Biochemist: The target is an AIG2-like gamma-glutamyl cyclotransferase from Rhodobacterales, possibly one domain of it: MTRPYFFGYGSLVNRKTHTFTDMSPATLTGWRRVWRQTTYAPRPILTIEPCAGVTVSGVIAHVPNDDWSTLDAREHAYDRVALGSGLSHASTAPSMVATYSIPTEKFPQPTKPRPIHLSYLDVVIQGYLTEFDEATAMQFFATTVGWDAPIKDDRHNPAYPRHQSLTKGERAFVDKALAETRRREALSDADGTSP

The starting design is an 88-residue minibinder: MSELEKEIRKMLKKVAVEDRKTDEQIYLRLEKEGNDDFEDDSLLFKLFRKAEKKSLKKAKKGFKTEEAFQRFLEIYNDITIDRFFGSV

The predicted pose of the binder on its target:
Amino acid sequence: MTRPYFFGYGSLVNRKTHTFTDMSPATLTGWRRVWRQTTYAPRPILTIEPCAGVTVSGVIAHVPNDDWSTLDAREHAYDRVALGSGLSHASTAPSMVATYSIPTEKFPQPTKPRPIHLSYLDVVIQGYLTEFDEATAMQFFATTVGWDAPIKDDRHNPAYPRHQSLTKGERAFVDKALAETRRREALSDADGTSP
Amino acid sequence: MSELEKEIRKMLKKVAVEDRKTDEQIYLRLEKEGNDDFEDDSLLFKLFRKAEKKSLKKAKKGFKTEEAFQRFLEIYNDITIDRFFGSV
């Protein structure tokens, strides 16, 4: 019996953003998360790319109707990539797992960096806080690159169609983690010696 | 999978590719015209809605019946709600 599953590492981690079934936690070693600047979207698109020694936490979920065609259309900007030995999860249901990734060179980069929207980041991080813990949610920031993108604070009038209300604690977590991450990367870029 | 379901899924893939190309042209146009900060979504949504209406009108011609197009459209709307954001 073939039961295909796919690995999600962004908004799919938040159960409030979808109705996919049989979702459970997973980790993927040998990949990192990337805010991909692309002319194909008005925002950087969250994706993953090969990166030795890095582990991304995420989820696996059942491919509806055991048929990739609708999901491929939904994720048409991505390439579907079969996953192997780097994937770890406790489920016995999957016969195979794939993920969706945008290769670095698939699309041109825009002339100006496009902004990450807080209404979207909030949802992703709320998902990690709910499905995992604060340590894992901090690892989201540490295993993602592209934080030099502009930040649009659209929380007052959210642009993300699946926006969520965050608790004060969740919002404070996102604000602190984002500020620390951007400070760390700014110092690294400026002198190349910041630990 | 029925022949109709196969036809719908093939059209979904075709339209998704066409929509992304059209969206890219919209973004490039906005950059060229000096509207390149993408902080005001109202102009973007206006251009996107116009382009989408045109794309779906073209897609409708690929179906023999209104019922087939409406089934296609239900699936299309479901999978494209996150068009401007990552969905994985």
């Amino acid at each position: 019996m073939t039961r295909p599953y796919f690995f999600g590492y962004g908004s799919l981690v938040n159960r409030k953003t979808h109705t996919f079934t049989d979702m459970s936690p997973a980790t993927l070693t040998g990949w990192r998360r990337v805010w991909r600047q692309t002319t194909y979207a008005p925002r950087p698109i969250l994706t993953i790319e090969p990166c030795a020694g890095v582990t991304v936490s995420g989820v696996i979920a059942h491919v509806p109707n055991d048929d990739w065609s609708t999901l491929d259309a939904r994720e048409h900007a991505y390439d579907r990539v079969a996953l192997g030995s780097g994937l770890s999860h406790a489920s016995t249901a999957p016969s195979m797992v794939a993920t969706y990734s945008i290769p670095t060179e698939k699309f041109p980069q825009p002339t100006k960096p496009r902004p990450i929207h807080l209404s979207y980041l909030d949802v992703v991080i709320q998902g990690y806080l709910t499905e995992f813990d604060e340590a894992t949610a901090m690892q989201f920031f540490a295993t993602t690159v592209g934080w030099d993108a502009p930040i649009k604070d659209d929380r007052h009038n959210p642009a993300y169609p699946r926006h969520q209300s965050l608790t004060k604690g969740e919002r404070a977590f996102v604000d602190k983690a984002l500020a620390e991450t951007r400070r760390r990367e700014a110092l690294s870029d400026a002198d190349g010696t910041s630990p | 999978m029925s022949e109709l379901e196969k036809e719908i899924r093939k059209m979904l893939k075709k339209v998704a590719v066409e929509d992304r190309k059209t969206d890219e042209q919209i973004y490039l146009r906005l950059e060229k015209e000096g509207n390149d900060d993408f902080e005001d979504d109202s102009l973007l949504f206006k251009l996107f809605r116009k382009a989408e209406k045109k794309s779906l009108k073209k897609a409708k011609k690929g179906f023999k019946t209104e019922e087939a197009f409406q089934r296609f459209l239900e699936i299309y709307n479901d999978i494209t709600i996150d068009r401007f954001f990552g969905s994985v």

Where do they meet?

Structural biologist: The binder's first helix runs past target S69, H76 and the loop from T39 to R43. Its third helix meets target R74 and R162, and its tail reaches Y120 and the backbone around Y9. These structures and binding effects are model predictions, so experiments could show something different.

Biochemist: With the start as our reference, what about D to L at position 41 and S to Y at position 87?

Structural biologist: Binder D41 forms a salt bridge with target R43, while S87 hydrogen-bonds to target E75 and, through its backbone, R74. Predicted affinity decreases. The leucine meets target P42 and H117, and the tyrosine reaches L12, T17 and F20, but binder V88 loses its backbone bond to target L12. Lost polar contacts may outweigh the added packing, though neither substitution is isolated.

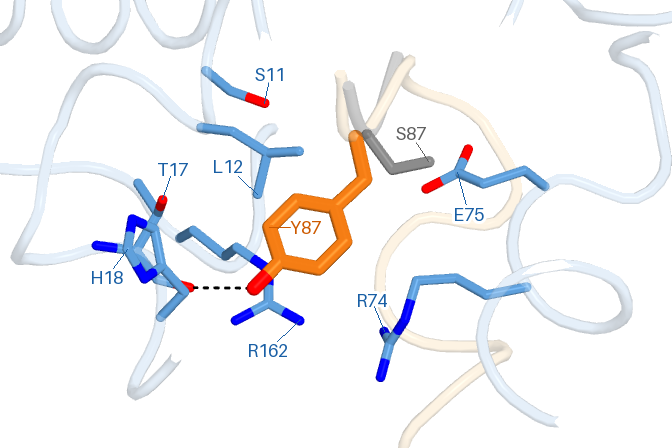
S to Y at position 87 near target L12, T17, R74 and E75, with the old side chain gray, the new one orange and target residues blue. Each close-up shows one of several predicted models, with close polar atoms joined by dashes; the description keeps to bonds found in a majority of the models.

Biochemist: And D to F at position 82?

Structural biologist: The aspartate pairs with target R162. This mutant underperforms badly in silico. The phenylalanine lies against target R74 instead, and a bulky, uncharged ring probably suits this arginine-lined spot poorly.

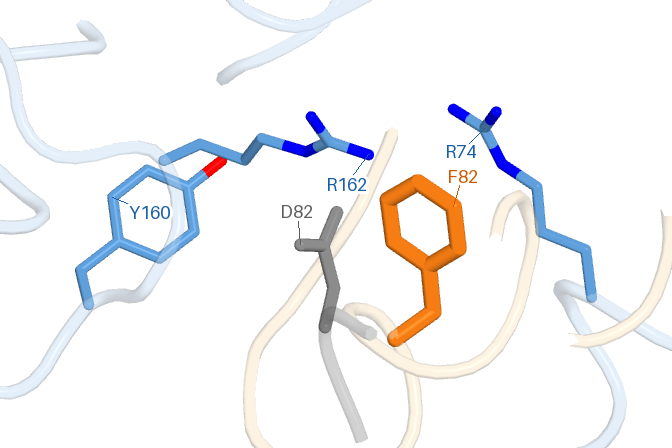
D to F at position 82, with target R74, Y160 and R162.

Biochemist: How about A to L at position 16 with L to F at position 28?

Structural biologist: Binder A16 rests on target H76, and L28 grazes target T39. Predicted binding is essentially unchanged. The new leucine only brushes target A73 and the phenylalanine finds no lasting partner, so the extra bulk apparently buries little.

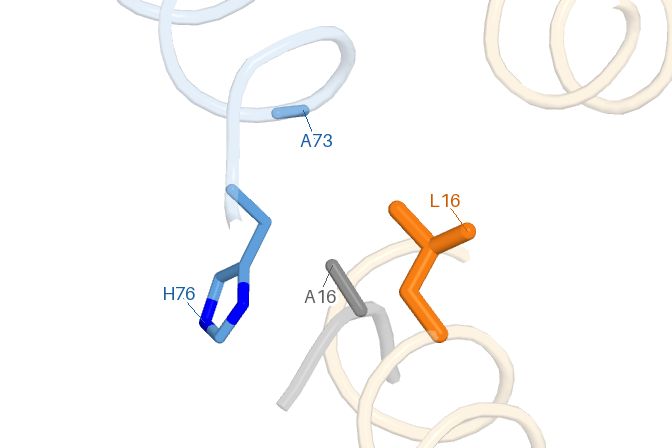
A to L at position 16, beside target A73 and H76.

Biochemist: What happens with R to M at position 20 and Y to I at position 27?

Structural biologist: The arginine lies against target Y40 and H76, the tyrosine against Y40, A41 and P42. Predicted affinity increases, and this mutant becomes the reference. Methionine keeps the arginine's partners and adds target A77 and F107, while isoleucine retains A41 and P42. Nonpolar side chains plausibly suit this largely hydrophobic patch, but the credit belongs to the pair.

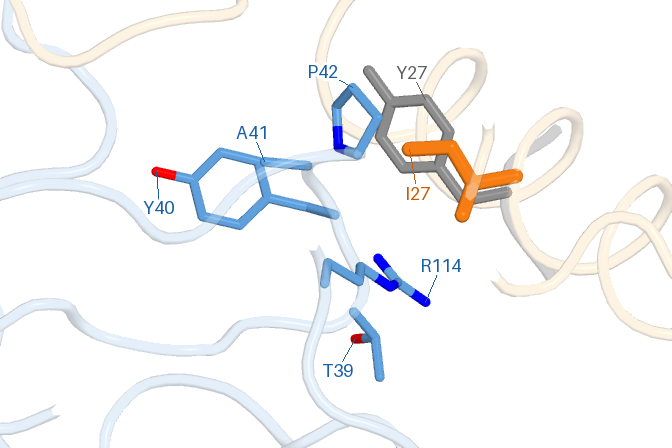
Y to I at position 27, by target Y40, A41 and P42.

Biochemist: From there, E to R at position 24 and F to I at position 85?

Structural biologist: The glutamate touches target T39 and Y40, and the phenylalanine nestles among R43, H117, Y120, A159, Y160 and P161. Predicted binding is sharply reduced. The arginine makes only glancing contacts, and isoleucine no longer reaches target H117, A159 or P161. An underfilled pocket is a likely cause, although the charge reversal may contribute.

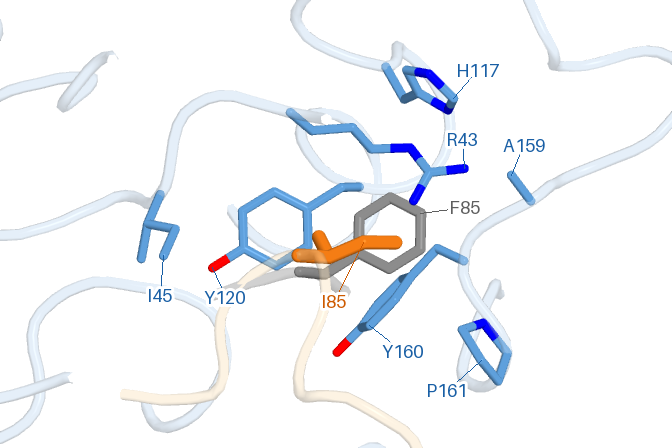
F to I at position 85, among target R43, H117, Y120 and Y160.

Biochemist: What of I to K at position 79 with S to T at position 87?

Structural biologist: The isoleucine covers target A73 and R74, and the serine bonds to R74 and E75. The pair is predicted to be very harmful. Threonine keeps those bonds and adds one to target Y78, while lysine touches only R74. A positive charge beside arginine could be costly, as could a branched residue in the tail.

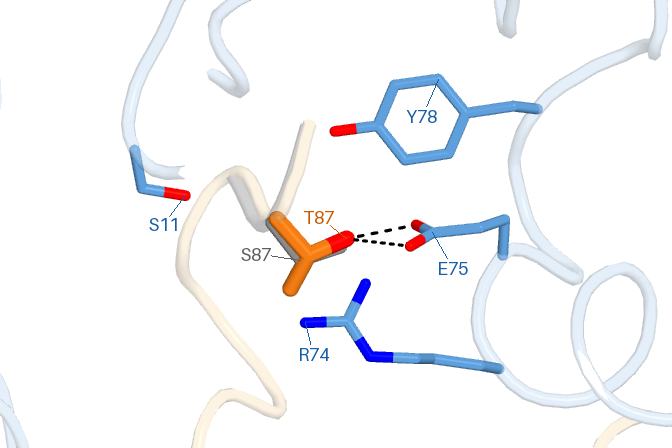
S to T at position 87, near target R74, E75 and Y78.

Biochemist: And I to L at position 79 alone?

Structural biologist: Again the starting contacts are target A73 and R74. Predicted affinity decreases. Leucine keeps R74 but trades A73 for T70, so its different branching may fit less well in this background.

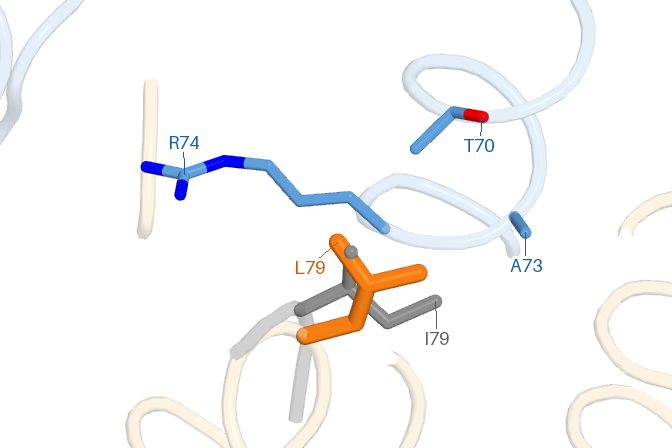
I to L at position 79, with target T70, A73 and R74.

Biochemist: What does A to Y at position 16 do?

Structural biologist: The alanine sits against target H76. Predicted binding is greatly reduced. Tyrosine touches both A73 and H76, which does not itself explain the drop. Since the mutant with leucine here is tolerated, the large, rigid ring may be hard to accommodate.

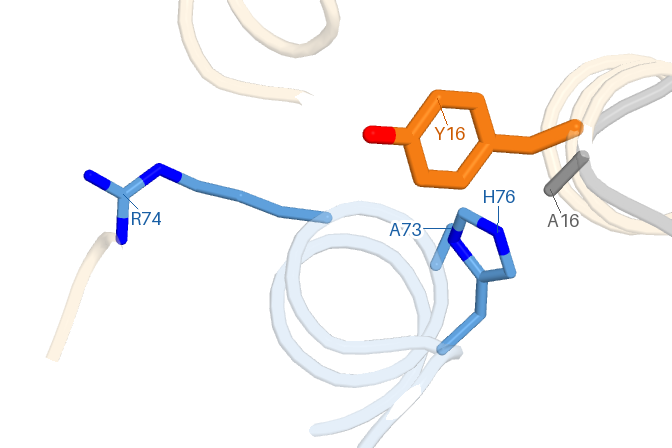
A to Y at position 16, beside target A73, R74 and H76.

Biochemist: How about K to R at position 13 and F to V at position 48?

Structural biologist: The lysine has no stable target contact, and the phenylalanine skims target P42. This mutant outperforms the reference in silico and replaces it. Arginine brushes target D72 and A73, while valine stays clear. Elsewhere, binder D82 gains a salt bridge to target R74, but that bridge also appears in underperforming mutants, so the cause is unclear.

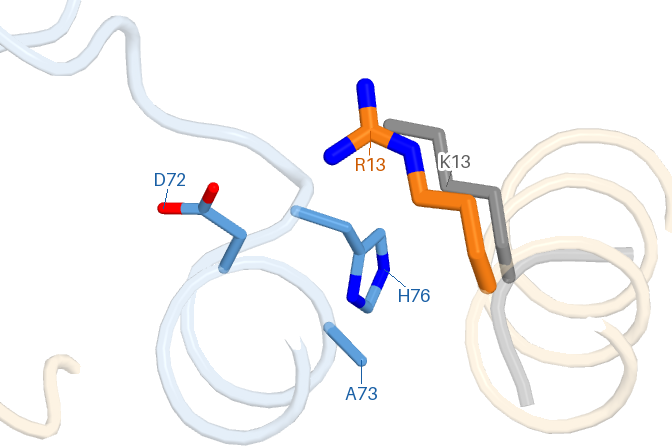
K to R at position 13, near target D72, A73 and H76.

Biochemist: And L to A at position 12 of the binder?

Structural biologist: That leucine lightly touches target T70 and A73. Predicted binding is improved, giving a new reference. Alanine makes no persistent contact, but binder R13 now lies on target S69 and T70 and hydrogen-bonds to S69, while binder R9 releases target D67 and S69. Removing bulk may let the neighbouring arginine settle in.

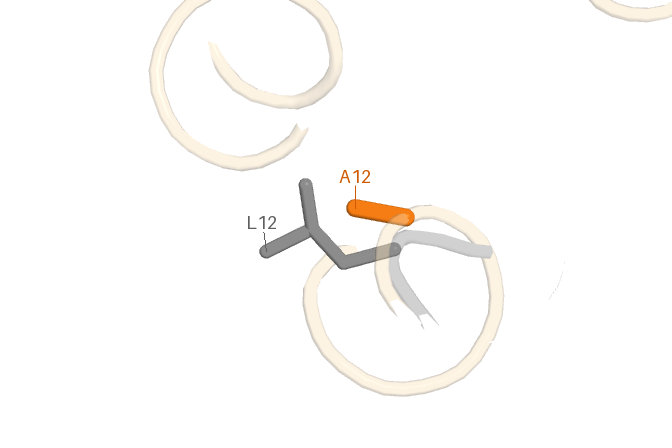
L to A at position 12, with the old binder laid onto the new pose and no target residue close enough to draw.

Biochemist: What about F to M at position 84 with S to A at position 87?

Structural biologist: The phenylalanine covers target A41 and P42, and the serine still bonds to R74 and E75. Predicted binding is about the same, so the reference stays. Methionine keeps P42 and adds a backbone bond to target R43, while alanine loses the serine's bonds. Those bonds may be dispensable, or gains may offset them.

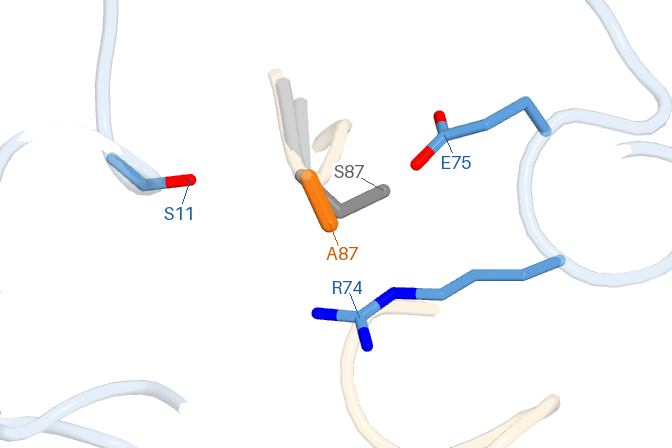
S to A at position 87, with target S11, R74 and E75.

Biochemist: And R to Y at position 9 with D to T at position 82?

Structural biologist: The arginine now only grazes target N65 and T70, while the aspartate bridges R74 and R162. The pair is predicted to be harmless, with no gain. Tyrosine rests on target T70 and threonine on Y160. Binder D78 picks up a salt bridge to target R162, perhaps covering for the lost charge.

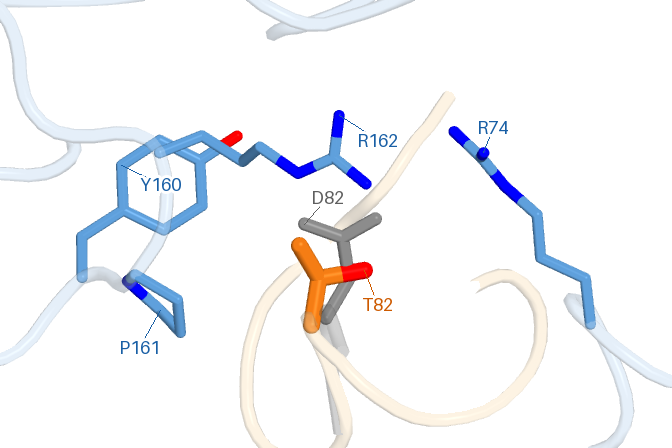
D to T at position 82, among target R74, Y160, P161 and R162.

Biochemist: What if N to L at position 35 accompanies I to L at position 79?

Structural biologist: The asparagine has no regular partner, and the isoleucine now touches target T70, A73 and R74. Predicted affinity hardly moves. Binder L35 stays off the target, and L79 keeps the isoleucine's contacts. Retaining target A73 may explain why leucine is tolerated this time, though both the background and the accompanying substitution differ.

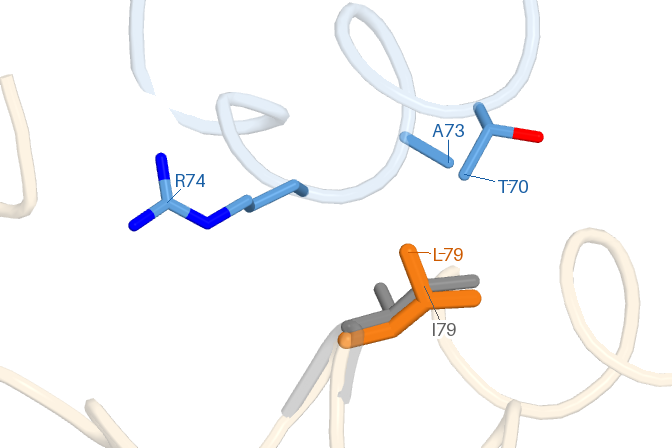
I to L at position 79, beside target T70, A73 and R74.

Biochemist: How does F to Y at position 85 fare?

Structural biologist: The phenylalanine fills the pocket around target H117, Y120 and Y160. Predicted binding is effectively unchanged. Tyrosine keeps most of the packing, loses target A159 and hydrogen-bonds to H117. The aromatic ring seems to matter more than the hydroxyl.

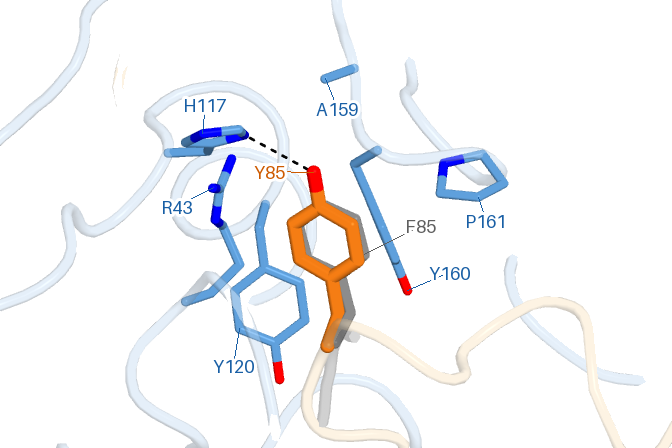
F to Y at position 85, among target R43, H117, Y120 and Y160.

Biochemist: What about F to W at position 38 and E to N at position 39?

Structural biologist: The phenylalanine leans on target P42 and R114, and the glutamate's backbone bonds to K152. The mutant roughly matches the reference in silico. Tryptophan keeps the same partners, while asparagine only skims target P115 and K152. The larger ring apparently adds little.

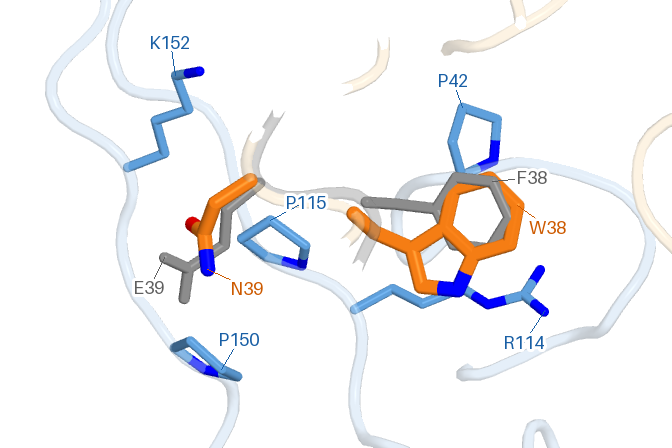
F to W at position 38 and E to N at position 39, near target P42, R114, P115 and K152.

Biochemist: And D to L at position 36 with F to V at position 38?

Structural biologist: The aspartate forms a salt bridge with target K112, and the phenylalanine meets P42 and R114. Predicted binding is nearly unchanged. Leucine brushes R114, and valine shifts to target K112 and P115, suggesting that this binder loop is adaptable.

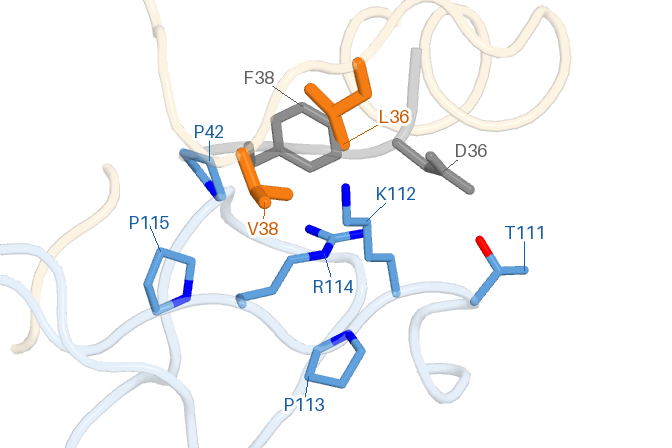
D to L at position 36 and F to V at position 38, by target P42, K112, R114 and P115.

Biochemist: What does E to Y at position 24 do?

Structural biologist: The glutamate rests on target Y40. Predicted affinity stays about level. Tyrosine lies against target T39, Y40 and F107 and hydrogen-bonds to T39, but binder L28 loses its contact with T39, so the changes may cancel.

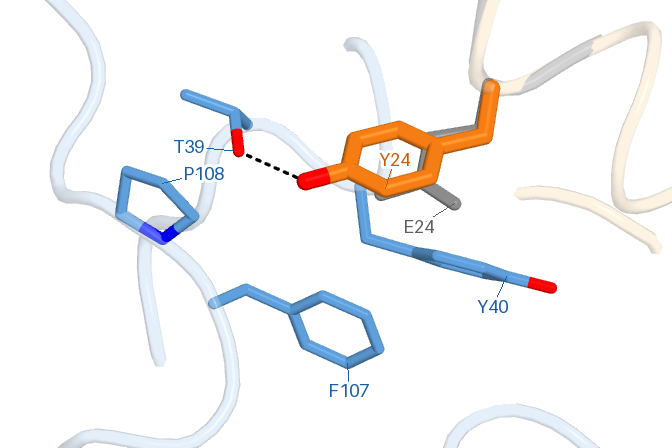
E to Y at position 24, with target T39, Y40 and F107.

Biochemist: Which design comes out best overall?

Structural biologist: The reference carrying A12, R13, M20, I27 and V48, which far outperforms the start in silico and has a confidently predicted interface: MSELEKEIRKMARKVAVEDMKTDEQIILRLEKEGNDDFEDDSLLFKLVRKAEKKSLKKAKKGFKTEEAFQRFLEIYNDITIDRFFGSV

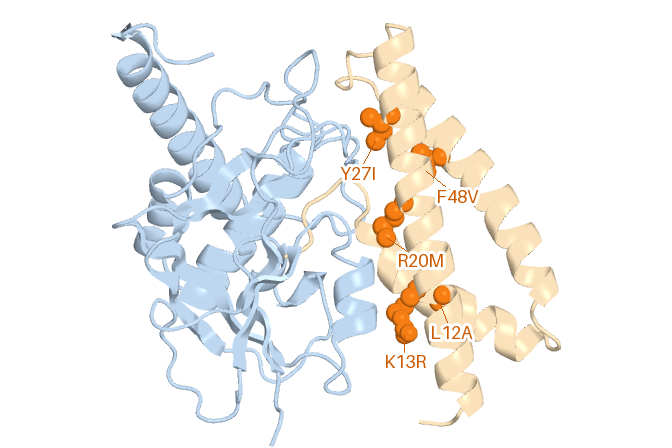
The whole final complex, with the target pale blue, the binder pale orange and side chains that differ from the start as orange spheres.

Biochemist: So what does this target want from a binder?

Structural biologist: The predictions favor an aromatic ring at binder position 85, in the pocket by target Y120 and Y160, and a tail whose V88 pairs with the backbone of target Y9, G10 and L12. They favor isoleucine at 79 against target A73 and R74, and an acidic side chain near target R162, supplied by binder D82 or perhaps D78.

On the first helix, they favor a small residue at 12 beside arginine at 13, which arrives together with valine at 48. The nonpolar pair M20 and I27 is also preferred, although M20 is not a steady contact in the final model. Binder positions 36, 38 and 39 tolerate the substitutions tried.

The clearest things to avoid are tyrosine at 16 and phenylalanine at 82. Lysine at 79, isoleucine at 85 and residues larger than serine at 87 also look unfavorable, but each appears only alongside another substitution.